# Reshaping a nanobody's loops against a DUF1257 protein

The starting design was a 122-residue nanobody (VHH) that the modelling could not place reliably on its target, a DUF1257 domain-containing protein from a Deltaproteobacteria bacterium. All structures here were computed, and every effect on binding was judged from those models rather than measured.

Target sequence: MSKIVTIQTEFRDGVVLKDTLESLGYRVEEEGENALSARKGRATLLTFRRRSSGTFETLVDIERSHNDTLDEIKQRYAMLKILEETEKAGFSCVKQEVDGERNLKLVVRKWQAA

Starting nanobody: QVQLQESGGGLVQAGDSLRLSCTTSGSVSSIYRTGWFRQAPGEEREFGASITRISITLYADSVKGRFTISRDNAKNTVYLQMNSLKAEDTAVYYCAAVTGYVVLRLEDVDYWGQGTQVTVSS

In silico complex, binder last:
Amino acid sequence: MSKIVTIQTEFRDGVVLKDTLESLGYRVEEEGENALSARKGRATLLTFRRRSSGTFETLVDIERSHNDTLDEIKQRYAMLKILEETEKAGFSCVKQEVDGERNLKLVVRKWQAA
Amino acid sequence: QVQLQESGGGLVQAGDSLRLSCTTSGSVSSIYRTGWFRQAPGEEREFGASITRISITLYADSVKGRFTISRDNAKNTVYLQMNSLKAEDTAVYYCAAVTGYVVLRLEDVDYWGQGTQVTVSS
């Protein structure tokens, strides 16, 4: 018997959320601006629905998913929001690294295209 | 793996417009940044423009204001709209892509297209 729980998130930007999920290997299907489903492999399904507050909530089958999955999504979403903000301010990523704790670190600089 | 296919090149007159397309196939979700380089005869490839998966754009100064890069995610296609073309824009135009988040620099490109010729006659 599957157990579906609803988890609240702070995701507001559906475009960045989709990009986040795709960069982590999910196949994403959109249903308008207010809903996404994300599949990875045979067993993993996440569903995101936008609340009236503007943030997404996710419906998670806890027998088929684990907490580390959502944490990874949150971390990538935050990184991509930061990258978007810094690029709008005229900075670009010139280096990326994965540290010994598997954190993705980005170095950004004022970019001058030739 | 990823394949990039350019189209839309050709022969045009100075002052004309032309739109190039770059369609991505294969592992398309692995590509964050796509863009265009160009190579005039006897020159090295030079950066023209790039766009991220979330539509953040960057342009070389030589094309800013005349060229516009855009994307259609449903078609996995990136476009380069080239307006007010000059003889100096004559070059082979190459689509380029990277899988990381680093800017699109010549030494960091992971995938290249085969190129499409643009010739601007005066």

Numbering runs sequentially along each chain, without an antibody scheme. Each round placed one or two mutations on the best design so far, called the template. Mutations always refer to the nanobody, whose three binding loops are CDR1, CDR2 and CDR3.

## Round 1: Y101->W

Y101, in CDR3, had no dependable contacts because the template had no settled pose. Changing it to tryptophan was predicted to reduce affinity for the target. The larger ring left the placement uncertain, so no contact explained the loss, and the starting design remained the template.

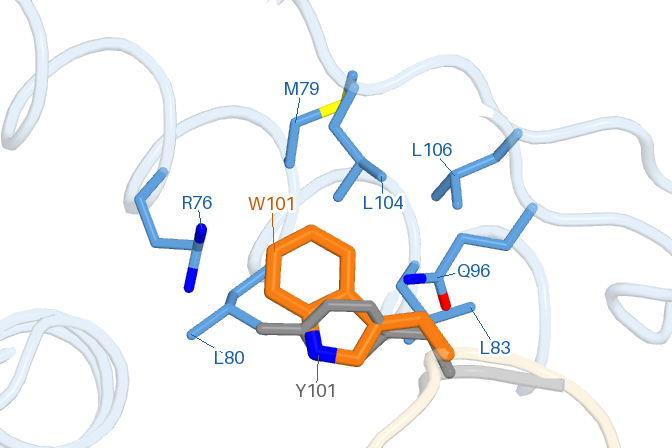
Y101->W near target M79, L80, L83 and Q96, with the old side chain gray, the new one orange and target residues blue. Each close-up shows one of several predicted models, with close polar atoms joined by dashes; a bond that most other predictions lack is treated as absent in the text.

## Round 2: T52->V

This mutation replaced the hydroxyl of CDR2's T52, whose partners were unknown, with a methyl group. Modelled binding declined. Valine kept the shape while removing the polarity, but the complex stayed unresolved and the change was dropped.

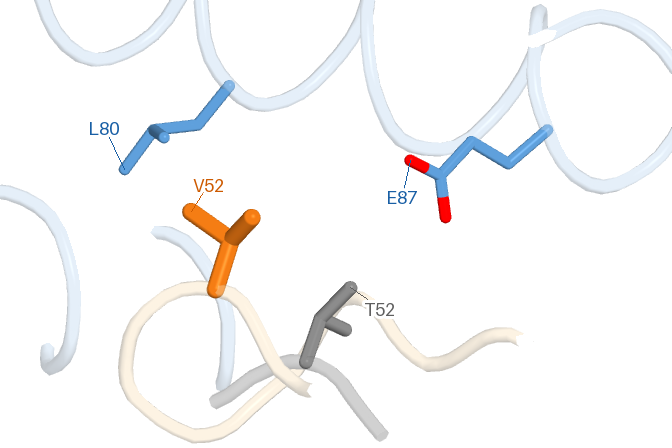
T52->V with target L80 and E87.

## Round 3: R33->S

R33 in CDR1, also without assignable contacts, became serine. Taken alone, this variant was expected to bind less tightly than the template. It had given up both reach and positive charge, and without a reliable pose neither could be blamed. Arginine stayed.

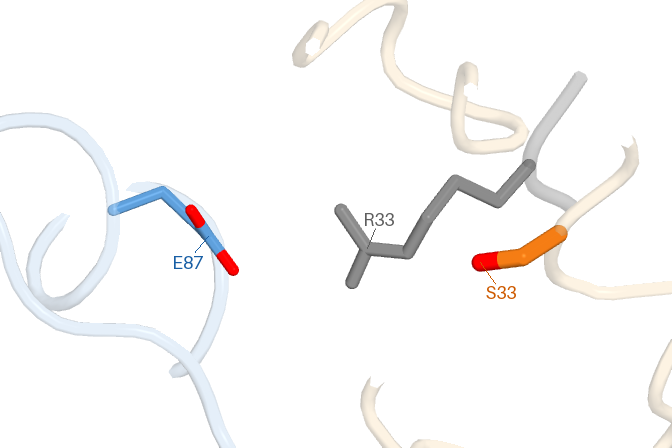
R33->S beside target E87.

## Round 4: L58->M + Y101->L

CDR2's L58 became a flexible methionine while Y101 became leucine; neither had known partners. The calculations indicated that the pair disfavored complex formation. No clear binding mode emerged, the two effects could not be separated, and both were discarded.

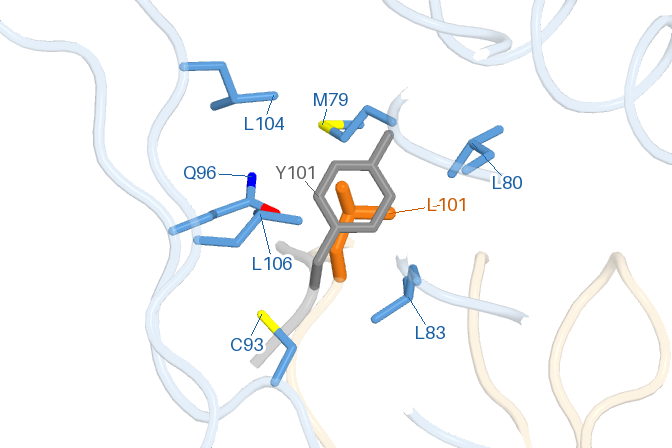
Y101->L among target M79, L80, L83 and L104.

## Round 5: Y101->L + R105->K

Leucine at 101 was next combined with lysine at 105, changing two CDR3 residues whose contacts were undefined. Predicted affinity decreased. Lysine preserved the charge, but with the placement still uncertain, neither mutation could be singled out. The template stood.

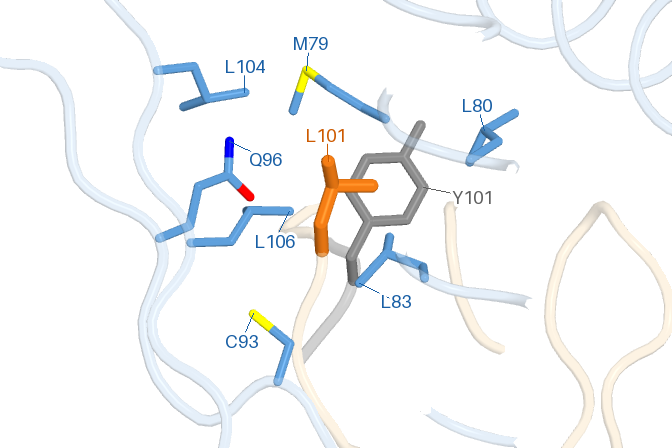
Y101->L with target L83, C93, Q96 and L106.

## Round 6: Y32->G + V102->Q

This pair removed the ring of Y32 in CDR1 and made V102 in CDR3 polar, again with no established contacts to go on. The substitutions were predicted to reduce affinity and were set aside. Both sacrificed nonpolar surface, though the unsettled model could not show whether that mattered.

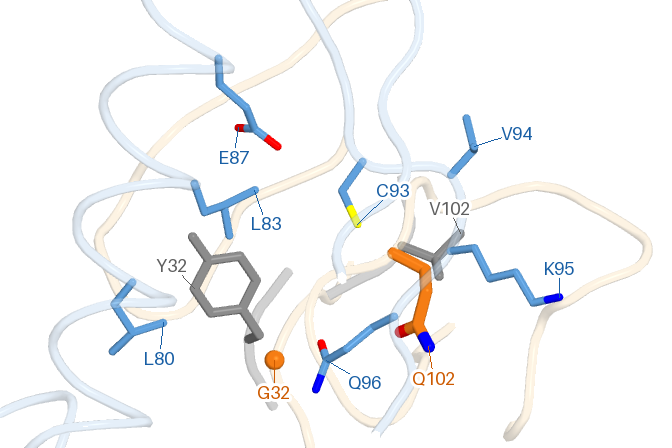
Y32->G + V102->Q near target L83, E87, V94, K95 and Q96.

## Round 7: Y32->K

Y32, still without a known partner, was changed on its own to lysine. Computed binding weakened. A flexible, charged chain in place of the ring produced no trustworthy pose or explanation, and tyrosine was retained.

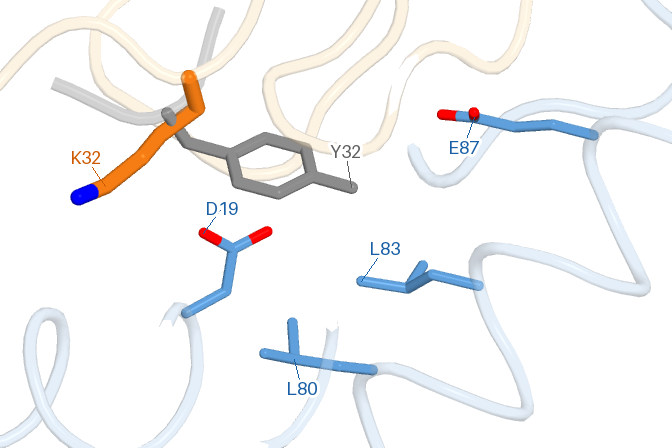
Y32->K with target D19, L80, L83 and E87.

## Round 8: Y101->I

Isoleucine offered a branched hydrocarbon in place of Y101, whose surroundings remained undefined. The variant was expected to bind less tightly than the template and was dropped. Its position on the target was too uncertain to suggest why.

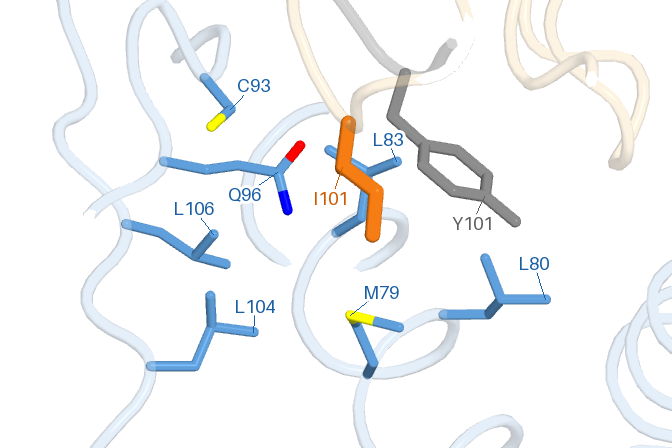
Y101->I among target M79, L80, L83 and L106.

## Round 9: Y101->V

Valine shortened the same unplaced side chain further. According to the calculations, it disfavored complex formation, and the template was unchanged. Contacts again offered no explanation, but neither a larger ring nor smaller aliphatic groups had improved on tyrosine.

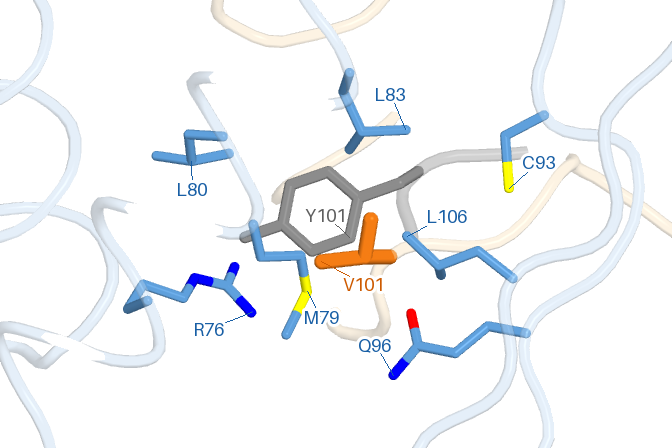
Y101->V near target R76, M79, L80 and L83.

## Round 10: R53->H

R53 in CDR2, with no identifiable partner, became the shorter and mostly uncharged histidine. Predicted affinity fell. Lost charge or reach was a possible cause, but the nanobody still lacked a dependable placement. Arginine was kept.

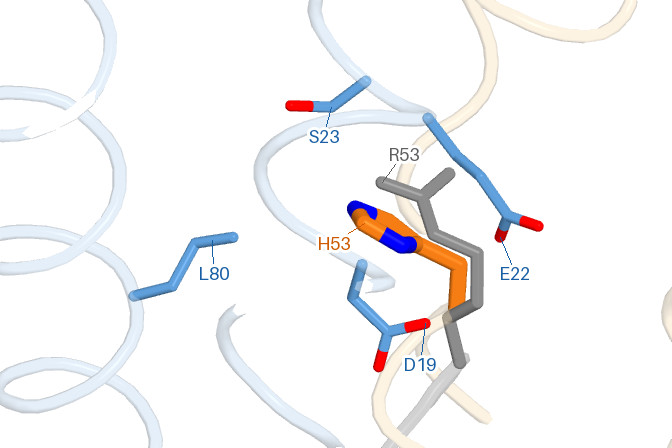
R53->H with target D19, E22 and S23.

## Round 11: L58->R

L58 in CDR2, likewise without defined contacts, became arginine. This substitution was predicted to enhance affinity, and the variant became the template.

The nanobody now had a credible pose, spanning a target helix and the neighboring strand. R58 hydrogen-bonded to the backbone of target E87 and F91, made another hydrogen bond to S92, and rested against W111. Arginine's flat guanidinium group can donate hydrogen bonds in several directions while lying against an aromatic ring. That combination probably anchored the nanobody where helix gave way to strand, something leucine's hydrocarbon could not do.

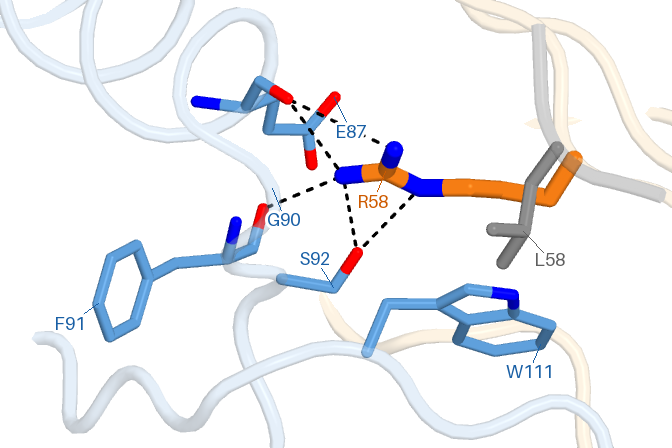
L58->R with target E87, G90, F91, S92 and W111.

## Round 12: R58->K

Lysine kept the positive charge of R58, which had been touching target E87, F91, S92 and W111. Modelled binding was reduced, so arginine stayed.

Of those contacts, K58 preserved only the hydrogen bond to S92. Elsewhere, nanobody I56 gained packing against target E84 and lost it against K88, while Y101 gained a hydrogen bond to target R76. Charge alone appeared insufficient: lysine's compact amino group did not reproduce the spread of bonds or the flat face of arginine.

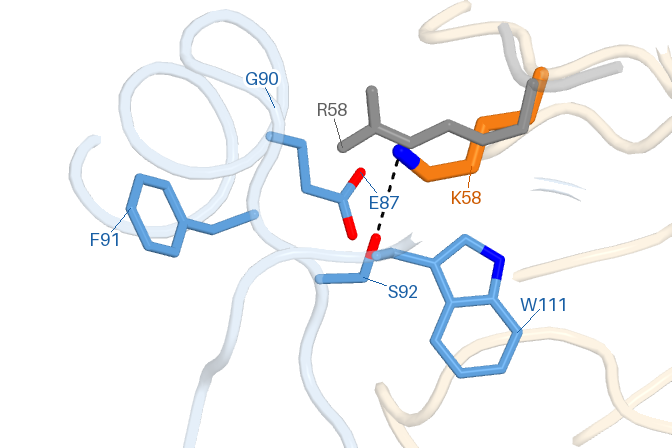
R58->K beside target E87, F91, S92 and W111.

## Round 13: I54->T + V103->P

I54 in CDR2 leaned on target E84. V103 in CDR3 lay against target S92 and shared a backbone-to-backbone hydrogen bond with C93. With threonine and proline in their places, the variant was expected to bind far less tightly than the template and was discarded.

The pose was no longer reliable. Proline lacks a backbone NH and restricts the chain's shape, so it may have disrupted pairing with the target strand. Threonine also reduced the nonpolar surface at 54, and either mutation could have contributed.

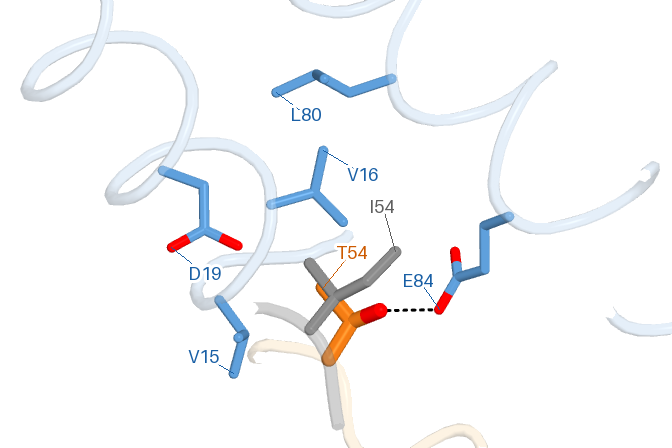
I54->T near target V16, D19, L80 and E84.

## Round 14: Y101->R

In this template, Y101 nestled among target M79's neighbors L80 and L83, touched L104 and L106, and made a hydrogen bond involving the backbone with Q96. The calculations indicated that arginine here strongly disfavored complex formation, and it was rejected.

The model lost its defined binding mode. Putting a charge among four leucines would probably cost hydration with little in return. Arginine had suited the hydrogen-bond acceptors around 58, but this was a much oilier site.

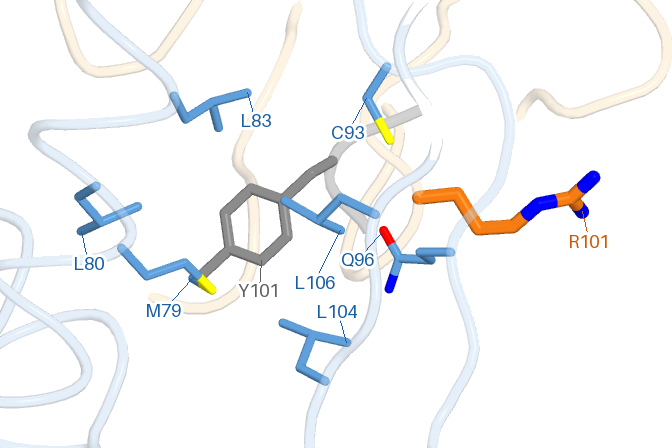
Y101->R laid onto the earlier design's pose, among target L80, L83, Q96, L104 and L106.

## Round 15: Y32->N + I56->V

Y32 covered target L83, while I56 in CDR2 lay against E87 and K88 on the same helix. With asparagine and valine at these positions, predicted affinity dropped sharply, and the template was retained.

No dependable pose survived. Both mutations shortened side chains resting on the helix, so lost packing was a plausible cause, although their shares were unknown. Glycine, lysine and asparagine at 32 had now all appeared in variants that fared worse than their templates.

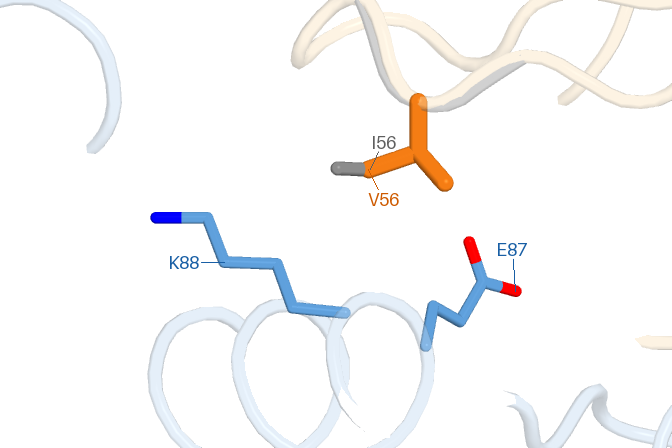
I56->V laid onto the earlier design's pose, beside target E87 and K88.

## Round 16: S29->Y + I54->L

S29 in CDR1 only grazed target E22, and I54 rested on E84. The substitutions to tyrosine and leucine were predicted to enhance affinity greatly, and both entered the template.

Y29 now packed against E22. L54 kept E84 and also reached V16 and D19, bridging two helical segments of the target. Nanobody R58 additionally formed a salt bridge with E87. A larger side chain at 29 and different branching at 54 probably filled out this side of the interface, but neither was tested alone, so the gain belonged to the pair.

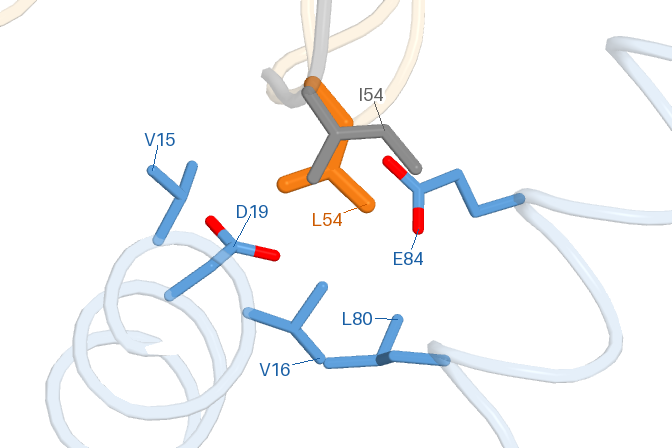
I54->L with target V16, D19, L80 and E84.

## Round 17: R58->L + G100->Y

R58 held its network with target E87, F91, S92 and W111, whereas G100 in CDR3 only brushed Q96. With leucine restored at 58 and tyrosine introduced at 100, computed binding was greatly reduced. Neither was kept.

The placement became uncertain again. Losing the arginine anchor would fit rounds 11 and 12, but replacing glycine with a bulky ring could also have strained or crowded CDR3.

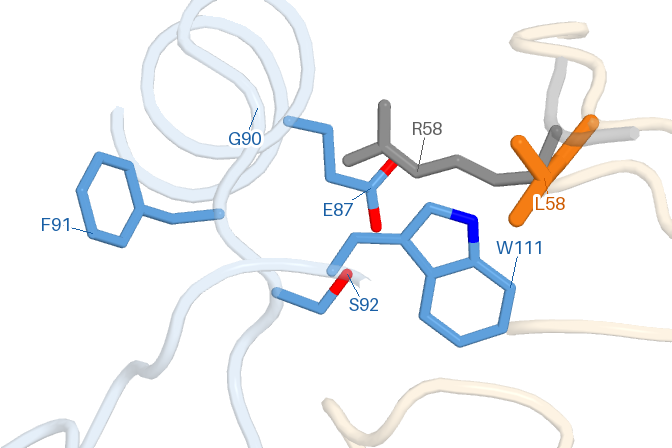
R58->L near target E87, G90, F91, S92 and W111.

## Round 18: R33->Y

R33 in CDR1 formed a salt bridge with target E87 and was changed to tyrosine. This variant was expected to bind more tightly than the template, which it replaced.

Y33 kept E87 as a partner through a hydrogen bond. Nanobody Y29 gained a hydrogen bond to target E22, V103 gained packing against C93, and R105 against V94, while Y101 lost touch with L104. The benefit may have come from a better fit across the interface. Tyrosine could still reach E87 without carrying a charge, unlike the much shorter serine of round 3, although that had been tried on a different template.

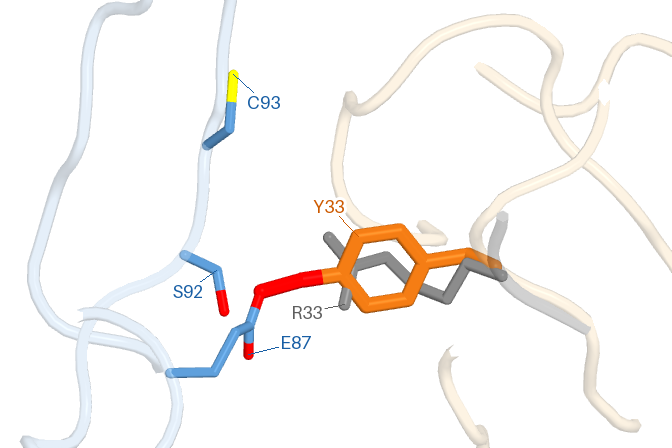
R33->Y with target E87, S92 and C93.

## Round 19: Y101->N

Y101 now sat against target M79 and L83 and retained its backbone hydrogen bond with Q96. The calculations indicated that asparagine here strongly disfavored complex formation, so tyrosine stayed.

The variant could not be placed with confidence. A small polar amide probably left the hydrophobic patch poorly covered. Since tryptophan and the aliphatic residues had also fared worse on the starting design, tyrosine's particular size and shape seemed to matter beyond its oiliness.

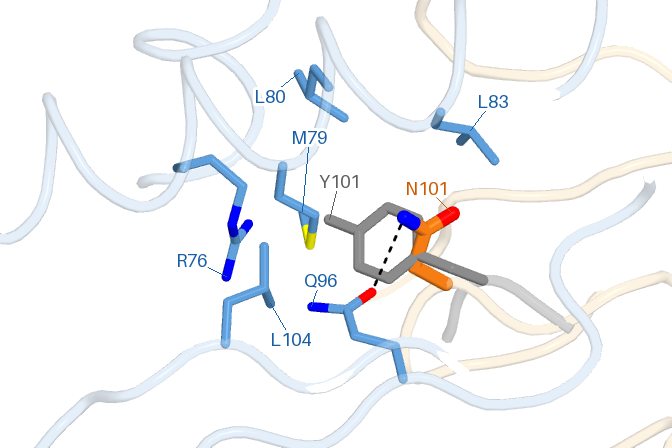
Y101->N near target M79, L80, L83 and Q96.

## The final design and what the target wants

The best design was the template from round 18, carrying S29->Y + R33->Y + I54->L + L58->R. Its predicted binding was far better than that of the start, and its interface was modelled with confidence.

Final nanobody: QVQLQESGGGLVQAGDSLRLSCTTSGSVYSIYYTGWFRQAPGEEREFGASITRLSITRYADSVKGRFTISRDNAKNTVYLQMNSLKAEDTAVYYCAAVTGYVVLRLEDVDYWGQGTQVTVSS

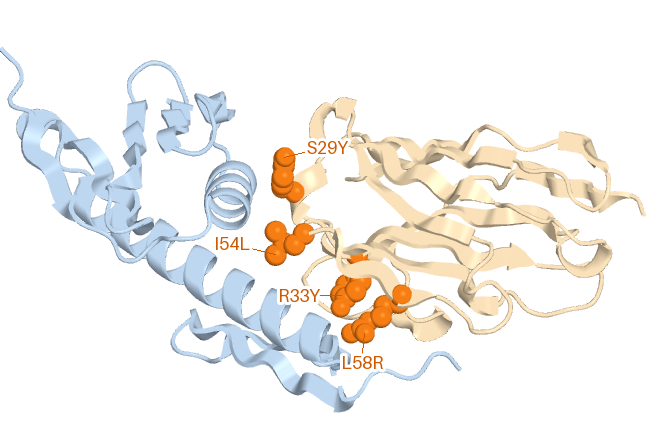
The final complex, with the target pale blue, the nanobody pale orange and side chains that differ from the start as orange spheres.

The predictions favored arginine at nanobody position 58, hydrogen-bonding to target S92 and the backbone of E87 and F91 while packing against G90 and W111. Framework F47 also touched W111. They favored tyrosine at 101 over the hydrophobic patch at target M79 and L83, with nanobody Y32 helping to cover L83.

Along the helices, the preferred side chains combined packing with polar contacts. Nanobody Y33 hydrogen-bonded to target E87, R53 formed a salt bridge with D19, and I56 rested on E87 and K88. Y29 and L54, supported only as a pair, covered target E22 and S23, and V16, D19, L80 and E84, respectively. Along the strand, nanobody V102, V103 and R105 lay against target S92 through Q96, with hydrogen bonds to the backbone of C93 and V94.

The models argued against lysine as a stand-in for R58 and against every tested replacement of Y101, with large losses for arginine and asparagine. Proline at 103 and smaller side chains at 32, 54 and 56 also looked risky, though that evidence came mostly from paired mutations. Overall, the predictions favored a multiply hydrogen-bonded anchor, well-fitted aromatic and aliphatic cover on the helices, and a CDR3 backbone free to pair with the strand.